Scientist: Which surface of methionine--tRNA ligase does this nanobody cover? Here are the sequences.

Target: MPEEASYKDFKKLDIRIGTIKICEKVEGSDKLYRLKVDCGEDELRQILSSLVDYYSAEELVGKVIPVIVNLKPAKIFGEMSYGMLLAAEIDDKCVLLTTDKPIENGAKIT

Starting nanobody: QVQLQESGGGLVQAGGSLRLSCAASGNIDSIYSMGWYRQAPGKEREFVAAIAWARMIAYADSVKGRFTISRDNAKNTVYLQMNSLKPEDTAVYYCASNDKEYWGQGTQVTVSS

In silico complex, binder last:
Amino acid sequence: MPEEASYKDFKKLDIRIGTIKICEKVEGSDKLYRLKVDCGEDELRQILSSLVDYYSAEELVGKVIPVIVNLKPAKIFGEMSYGMLLAAEIDDKCVLLTTDKPIENGAKIT
Amino acid sequence: QVQLQESGGGLVQAGGSLRLSCAASGNIDSIYSMGWYRQAPGKEREFVAAIAWARMIAYADSVKGRFTISRDNAKNTVYLQMNSLKPEDTAVYYCASNDKEYWGQGTQVTVSS
């Protein structure tokens, strides 16, 4: 049986609603976008994500998505990422999650 | 401290395949990415591929479509499947974690024509 998580385990994650404001392909990479996301903070949050095979940059700009904002920063391909977008994956599909109704950037997911 | 151990290198004819493995041990909770670099004689070490736990995968243009990086979280191991090998792929391949924070000792890959 898979190990059960406690509510305390879940509460370790800080997950916020953000809007993708800028999406650029990382030069030299075939799979990475550099995203600048408005999570209700003073500055846009830079997040890297391997979405090139699934979404165009045009499709991504303006999307409202859940973001884990308290992951330890990660560096890949010489660039820093300060969070993670949540997506559903099955087989060769990767689909971003979004909000059912409008809500402000920075809204906490519980 | 993190230790990285590569395996799977060897001699292969052009057009052939090899699968490299990199097993991590030590303070594995500190690892958020693993990747591969290579160094041919007389050349600088160059990036090959990397995979991170936060849905990040990158490949160098020279290996795109031929190499595939993957991971087995249960074993703290990443793999590099190398297909359609060319003599230009001949190099010592190094595993690295957290974008060059820790390195393995390297494994030789030699592709003969």
């Amino acid at each position: 049986m898979p190990e059960e998580a406690s509510y305390k385990d879940f509460k370790k994650l800080d997950i916020r609603i953000g809007t993708i404001k800028i999406c650029e392909k990382v030069e030299g990479s075939d799979k990475l976008y550099r995203l600048k996301v408005d999570c209700g903070e003073d500055e846009l949050r830079q997040i890297l994500s391997s979405l090139v095979d699934y979404y165009s940059a045009e499709e991504l700009v303006g999307k409202v998505i859940p973001v884990i904002v308290n992951l330890k920063p990660a560096k890949i391909f010489g660039e820093m990422s300060y969070g993670m977008l949540l997506a559903a994956e099955i087989d060769d599909k990767c689909v971003l999650l979004t909000t059912d109704k409008p809500i402000e950037n920075g809204a906490k997911i519980t | 401290q993190v230790q990285l151990q590569e395996s799977g290198g060897g001699l292969v004819q052009a057009g052939g395949s090899l699968r490299l493995s990199c097993a991590a041990s030590g303070n594995i909770d500190s690892i958020y990415s693993m990747g591969w670099y290579r160094q041919a004689p007389g050349k600088e070490r160059e990036f090959v591929a990397a995979i991170a736990w936060a849905r990040m995968i990158a490949y160098a243009d020279s290996v795109k479509g031929r190499f595939t990086i993957s991971r087995d979280n249960a074993k703290n191991t990443v793999y590099l499947q190398m297909n359609s090998l060319k003599p230009e792929d001949t190099a010592v391949y190094y595993c690295a974690s957290n974008d060059k924070e820790y390195w393995g000792q390297g494994t030789q890959v030699t592709v003969s024509s």

Colleague: It covers a patch of strands and loops, including target Leu48, Ser50, Ala74 to Phe77 and Met84, along with the charged Asp30, Lys31 and Glu89. Numbering is sequential along each chain, not by an antibody scheme. The structures are computed, and every statement about binding is inferred from them rather than measured.

Scientist: Binder Met56, in CDR2, rests against target Leu32, Leu48, Ile76 and Ser81. What does Met56→Glu do?

Colleague: It gives a predicted loss, so the starting design remains the running best. The variant cannot be placed reliably, probably because a carboxylate suits these largely hydrophobic surroundings poorly.

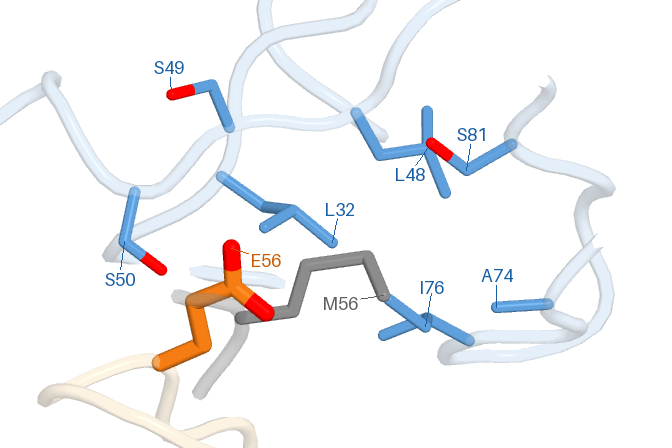
Met56→Glu near target Leu32, Leu48 and Ile76, with the old side chain gray, the new one orange and target residues blue. The close-ups each come from a single predicted structure, whose polar contacts are dashed; a bond that most other predictions lack is treated as absent in the text.

Scientist: And Tyr32→Thr in CDR1, where the tyrosine lies against target Ala74 and Lys75?

Colleague: The modelled interface improves, and the edit is carried forward. Thr32 touches target Pro73 and Ala74. Binder Asp29 gains a backbone hydrogen bond to target Lys72, binder Ser33 bonds to the backbone of target Lys75, and binder Trp53 meets target Ala74. The smaller side chain may let the loop settle closer.

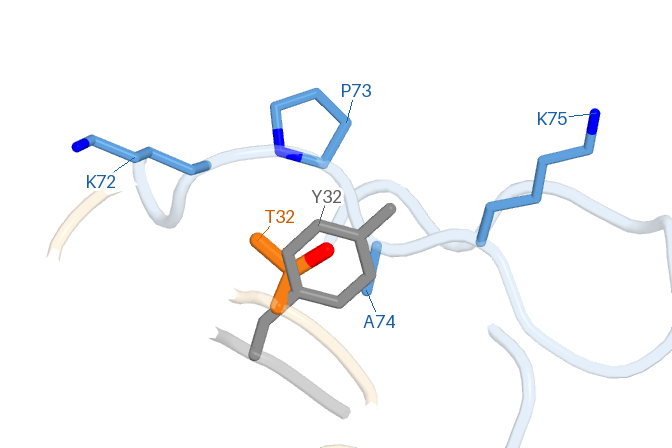
Tyr32→Thr beside target Lys72 to Lys75.

Scientist: In CDR3, Asp99 contacts target Lys75 and hydrogen-bonds to the backbone of target Gly78. How does Asp99→Ile fare?

Colleague: This design is expected to be a much weaker binder. No dependable pose emerges, perhaps because isoleucine offers neither the hydrogen bond nor a charge to complement the lysine.

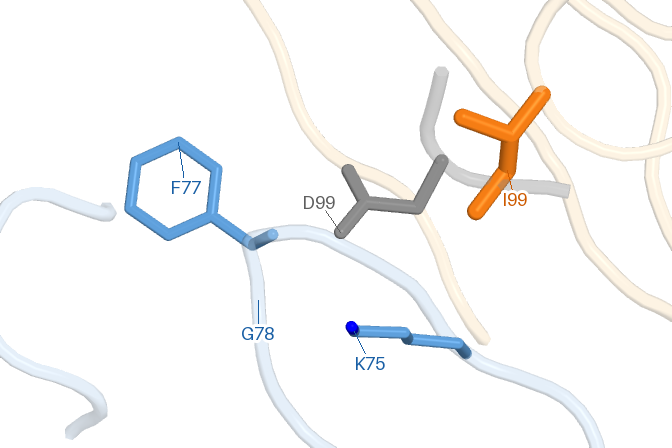
Asp99→Ile with target Lys75, Phe77 and Gly78.

Scientist: Binder Tyr59 leans on target Asp30 and Lys31. What about Tyr59→Arg?

Colleague: That is a predicted gain and becomes the running best. Arg59 forms a salt bridge and a backbone-to-backbone hydrogen bond with target Asp30, which likely outweigh the nearby positive charge of target Lys31. Binder Ile57 and Ala58 now touch target Lys31 and Ile76 respectively, and the backbones of binder Asp61 and target Gly28 bond, though binder Thr32 leaves target Pro73.

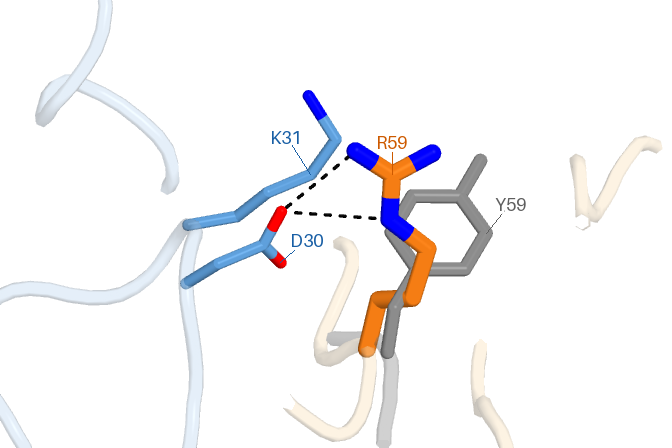
Tyr59→Arg beside target Asp30 and Lys31.

Scientist: Binder Met56 now contacts target Leu48, Ile76 and Ser81. What happens with Met56→Ala?

Colleague: Predicted binding is essentially unchanged, and methionine stays. Alanine reaches only target Leu48, while binder Ala54 and Arg55 pick up target Met84 and Arg55 loses its packing against target Glu89. The long side chain appears dispensable.

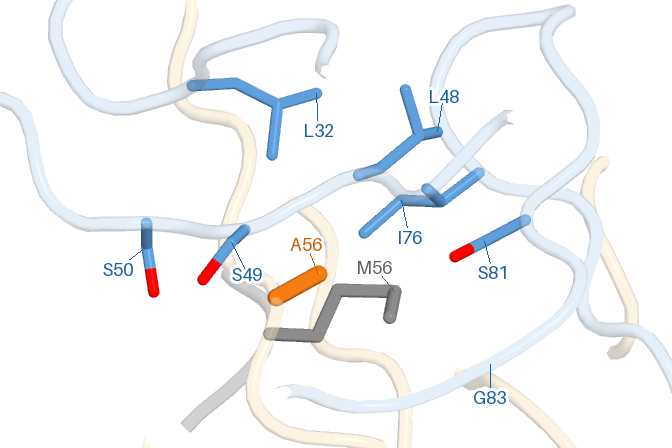
Met56→Ala among target Leu48, Ile76 and Ser81.

Scientist: And Ala58→Pro in CDR2, where alanine sits against target Ile76 and Phe77?

Colleague: The predicted loss is large, with no trustworthy placement of the binder. Proline restricts the backbone and removes its amide hydrogen, which may distort this segment.

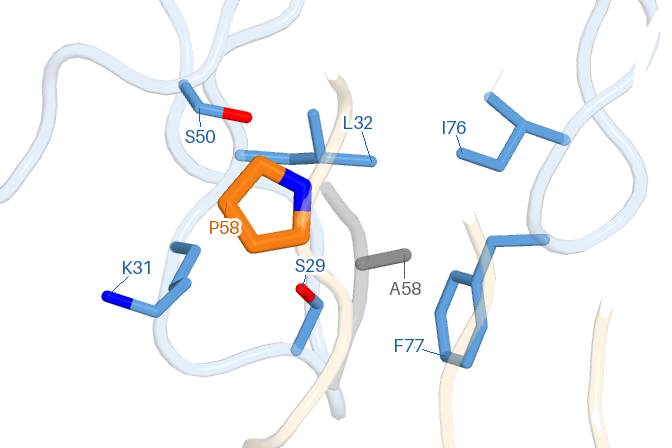
Ala58→Pro laid onto the earlier design's pose, near target Ile76 and Phe77.

Scientist: What does Asp99→Leu do to the binder residue touching target Lys75 and Gly78?

Colleague: The modelled interface deteriorates. Leu99 contacts target Met80 instead, and binder Asn98 takes up target Lys75. Hydrophobic contact seems a poor replacement for the aspartate's polar interaction.

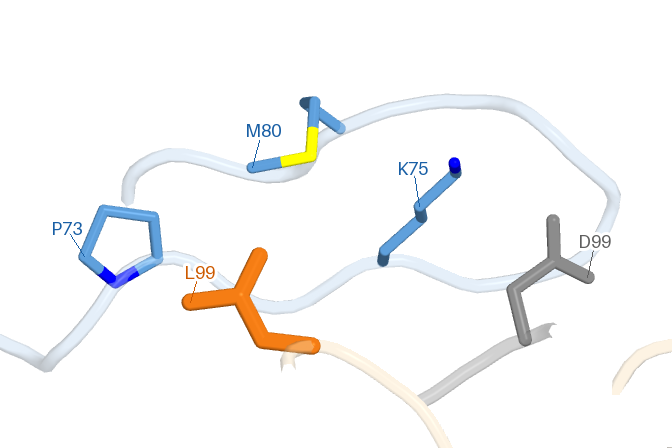
Asp99→Leu with target Pro73, Lys75 and Met80, the old binder laid onto the new pose.

Scientist: Binder Ala50, in CDR2, touches target Ile76. How about Ala50→Met?

Colleague: A much weaker binder is expected. Methionine still meets target Ile76, but binder Ala58 no longer does, and binder Asp29 and Ser33 lose their hydrogen bonds to the target. The added bulk probably pushes the surfaces apart.

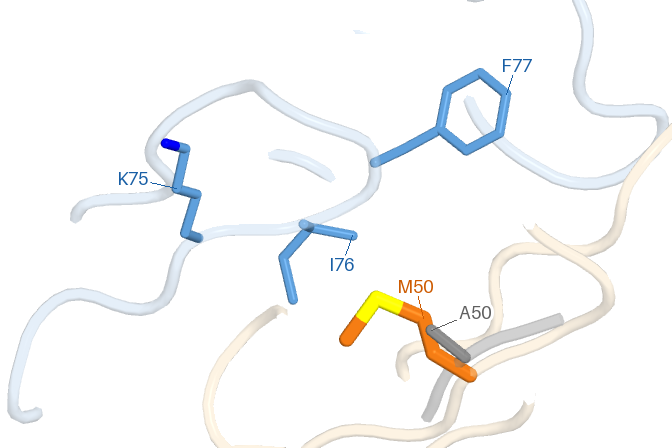
Ala50→Met beside target Lys75, Ile76 and Phe77.

Scientist: And Asp99→Trp, replacing the aspartate next to target Lys75 and Gly78?

Colleague: It brings a large predicted loss. Tryptophan spreads over target Lys75 to Gly78, but the hydrogen bond to Gly78 goes, as does the one between binder Asp61 and target Gly28. Broader packing again seems unable to replace a small polar group.

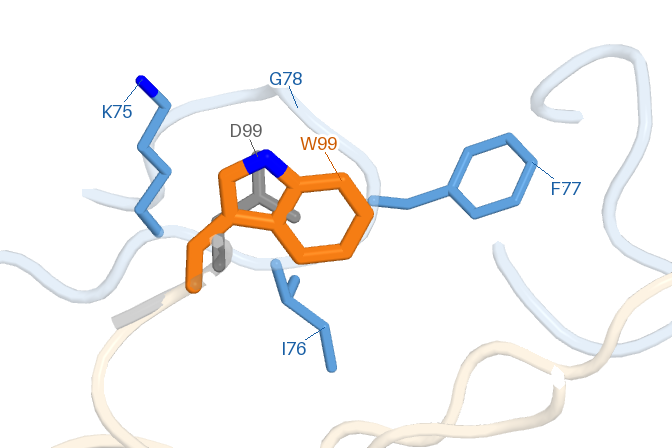
Asp99→Trp along target Lys75 to Gly78.

Scientist: What comes of Ala50→Lys, at the alanine facing target Ile76?

Colleague: Predicted binding falls sharply, and the binder finds no convincing position. A long, charged side chain is probably hard to accommodate against isoleucine.

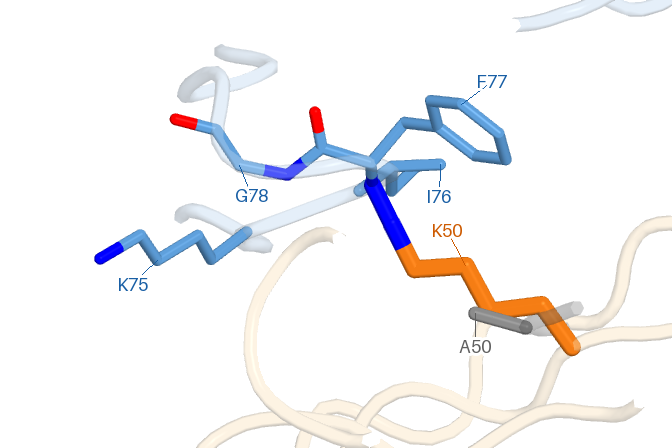
Ala50→Lys near target Lys75 to Gly78.

Scientist: Binder Ala52 only grazes target Ala74 and Ile76. What does Ala52→Ser give?

Colleague: A predicted loss. Serine just brushes target Ile76, and binder Ala54 gains contact with target Met84. These small shifts do not explain the result.

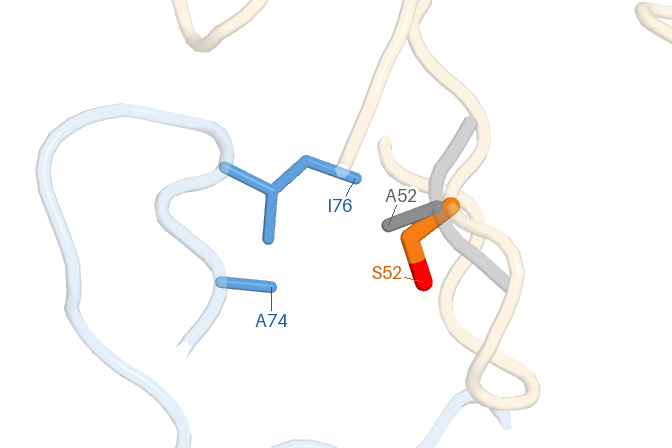
Ala52→Ser with target Ala74 and Ile76.

Scientist: In CDR1, Asp29 bonds through its backbone to target Lys72. What about Asp29→Asn?

Colleague: The modelled interface holds about level, so aspartate is retained. The bond persists, presumably because it does not depend on the side chain, and binder Thr32 also reaches target Lys72.

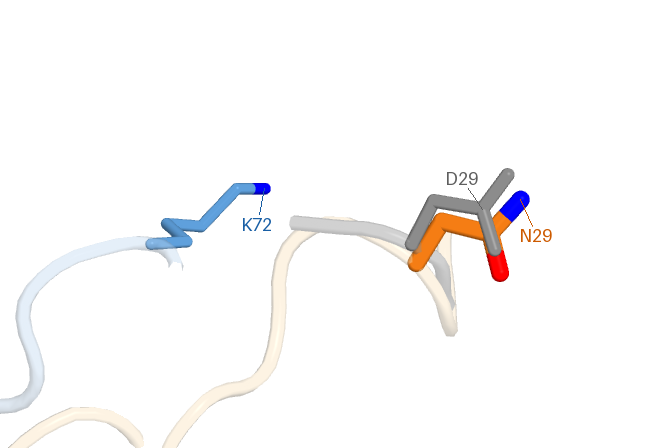
Asp29→Asn beside target Lys72.

Scientist: How does Ala50→His fare, given the alanine's contact with target Ile76?

Colleague: The modelled interface deteriorates markedly. Histidine keeps that contact and binder Asp99 gains a salt bridge with target Lys75, but binder Asp61 loses its bond to target Gly28. Fitting the ring may shift the binder.

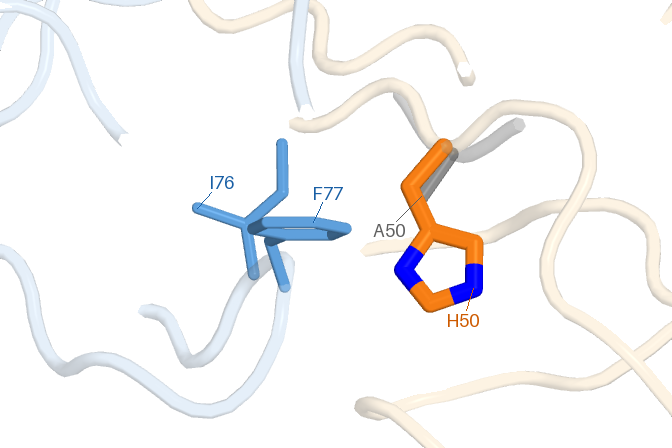
Ala50→His next to target Ile76 and Phe77.

Scientist: And Ala50→Leu, at that same contact with target Ile76?

Colleague: This too is expected to bind far more weakly. Leucine only skims target Ile76 and Phe77, and binder Asp29 and Ser33 lose their hydrogen bonds. Binder Met56 trades target Ser81 for Leu32, binder Ala54 meets target Met84, and binder Asp99 forms a salt bridge with target Lys75. With hydrophobic and polar replacements both losing, size is the likely problem.

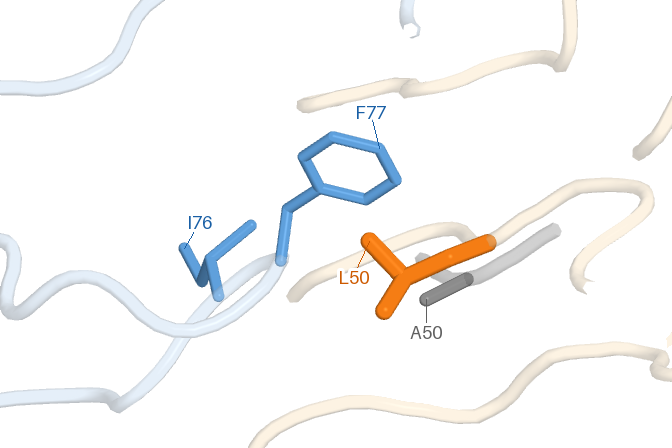
Ala50→Leu with target Ile76 and Phe77.

Scientist: Binder Ser33 hydrogen-bonds to the backbone of target Lys75. What follows from Ser33→Arg?

Colleague: A large predicted loss, without a reliable pose. Arginine is probably too long for a spot so close to the target's main chain.

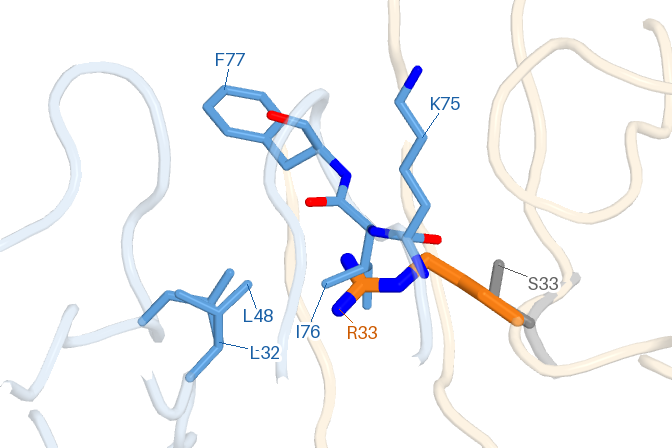
Ser33→Arg laid onto the earlier design's pose, near target Lys75, Ile76 and Phe77.

Scientist: What about Ala58→Met, where alanine meets target Ile76 and Phe77?

Colleague: The design is expected to be a much weaker binder. Methionine keeps both contacts and adds target Val26, Ser29 and Leu32, while binder Asp99 touches target Phe77 and bonds to its backbone. However, binder Ile57 leaves target Lys31 and binder Asp61 leaves target Gly28, suggesting that the bulk disturbs the fit along that target loop.

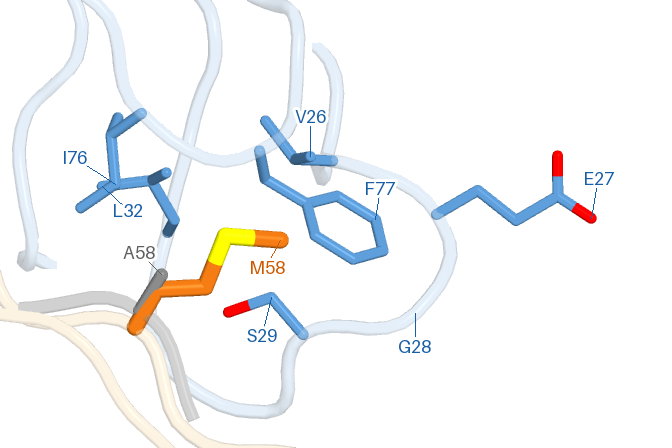
Ala58→Met among target Val26, Ser29, Leu32, Ile76 and Phe77.

Scientist: In CDR2, Trp53 lies on target Leu71, Ala74 and Met84. What does Trp53→Tyr do?

Colleague: The modelled interface improves, making this the running best. Tyrosine preserves those contacts and adds hydrogen bonds to the backbone of target Lys72 and Ala74. Its ring apparently supplies the packing while its hydroxyl engages the main chain.

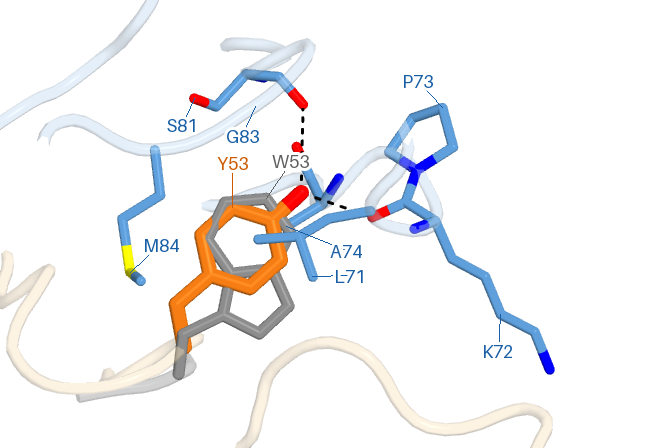
Trp53→Tyr with target Leu71, Lys72, Ala74 and Met84.

Scientist: And Ala58→Gly, at the alanine resting on target Ile76 and Phe77?

Colleague: It is a predicted loss. Glycine makes only glancing contact with target Ser29 to Lys31 and Phe77. Binder Met56 and Ile57 gain contacts nearby, but binder Ala50 leaves target Ile76, and binder Ser33 and Tyr53 lose their bonds to target Lys75 and Lys72 respectively. The alanine methyl probably helps seat the binder.

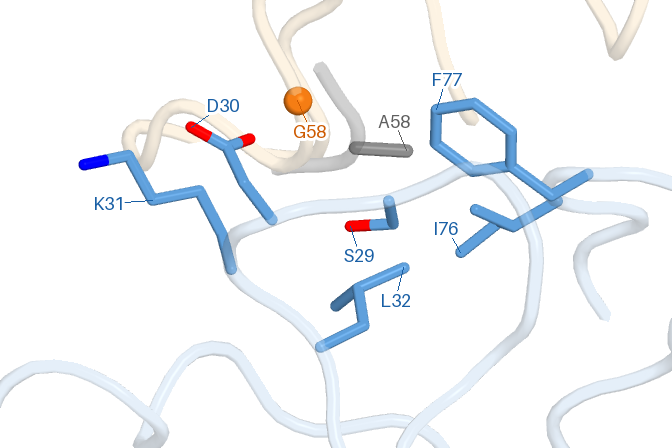
Ala58→Gly near target Ser29 to Leu32, Ile76 and Phe77.

Scientist: Which design is best overall?

Colleague: The one carrying Tyr32→Thr + Tyr59→Arg + Trp53→Tyr. It is expected to be a much stronger binder than the start, and its interface is predicted with confidence.

Its sequence is: QVQLQESGGGLVQAGGSLRLSCAASGNIDSITSMGWYRQAPGKEREFVAAIAYARMIARADSVKGRFTISRDNAKNTVYLQMNSLKPEDTAVYYCASNDKEYWGQGTQVTVSS

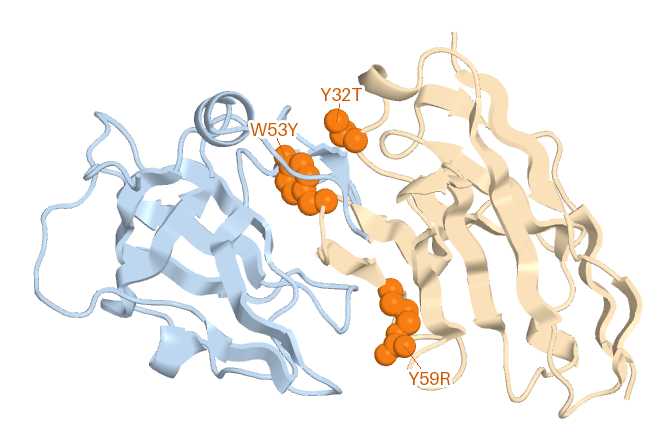
The whole final complex, with the target pale blue, the binder pale orange and side chains that differ from the start as orange spheres.

Scientist: So what does this target want from a binder?

Colleague: The predictions favor a close fit around target Ile76 and Phe77, made by binder Phe47, Ala50 and Ala58, with hydrogen bonds to the neighbouring target backbone from Lys72 to Lys75. Those come from small hydroxyl side chains at binder positions 32 and 33 and a tyrosine at 53. Binder Arg59 pairs with target Asp30, and binder Arg55 with target Glu89, though no edit tests Arg55 or Phe47.

On the binder, the predictions also favor aspartate over bulky hydrophobic residues at 99 and alanine over serine at 52, while 56 accepts methionine or alanine. They argue against a negative charge at 56, arginine at 33, larger residues at 50, and enlarging, removing or constraining the alanine side chain at 58.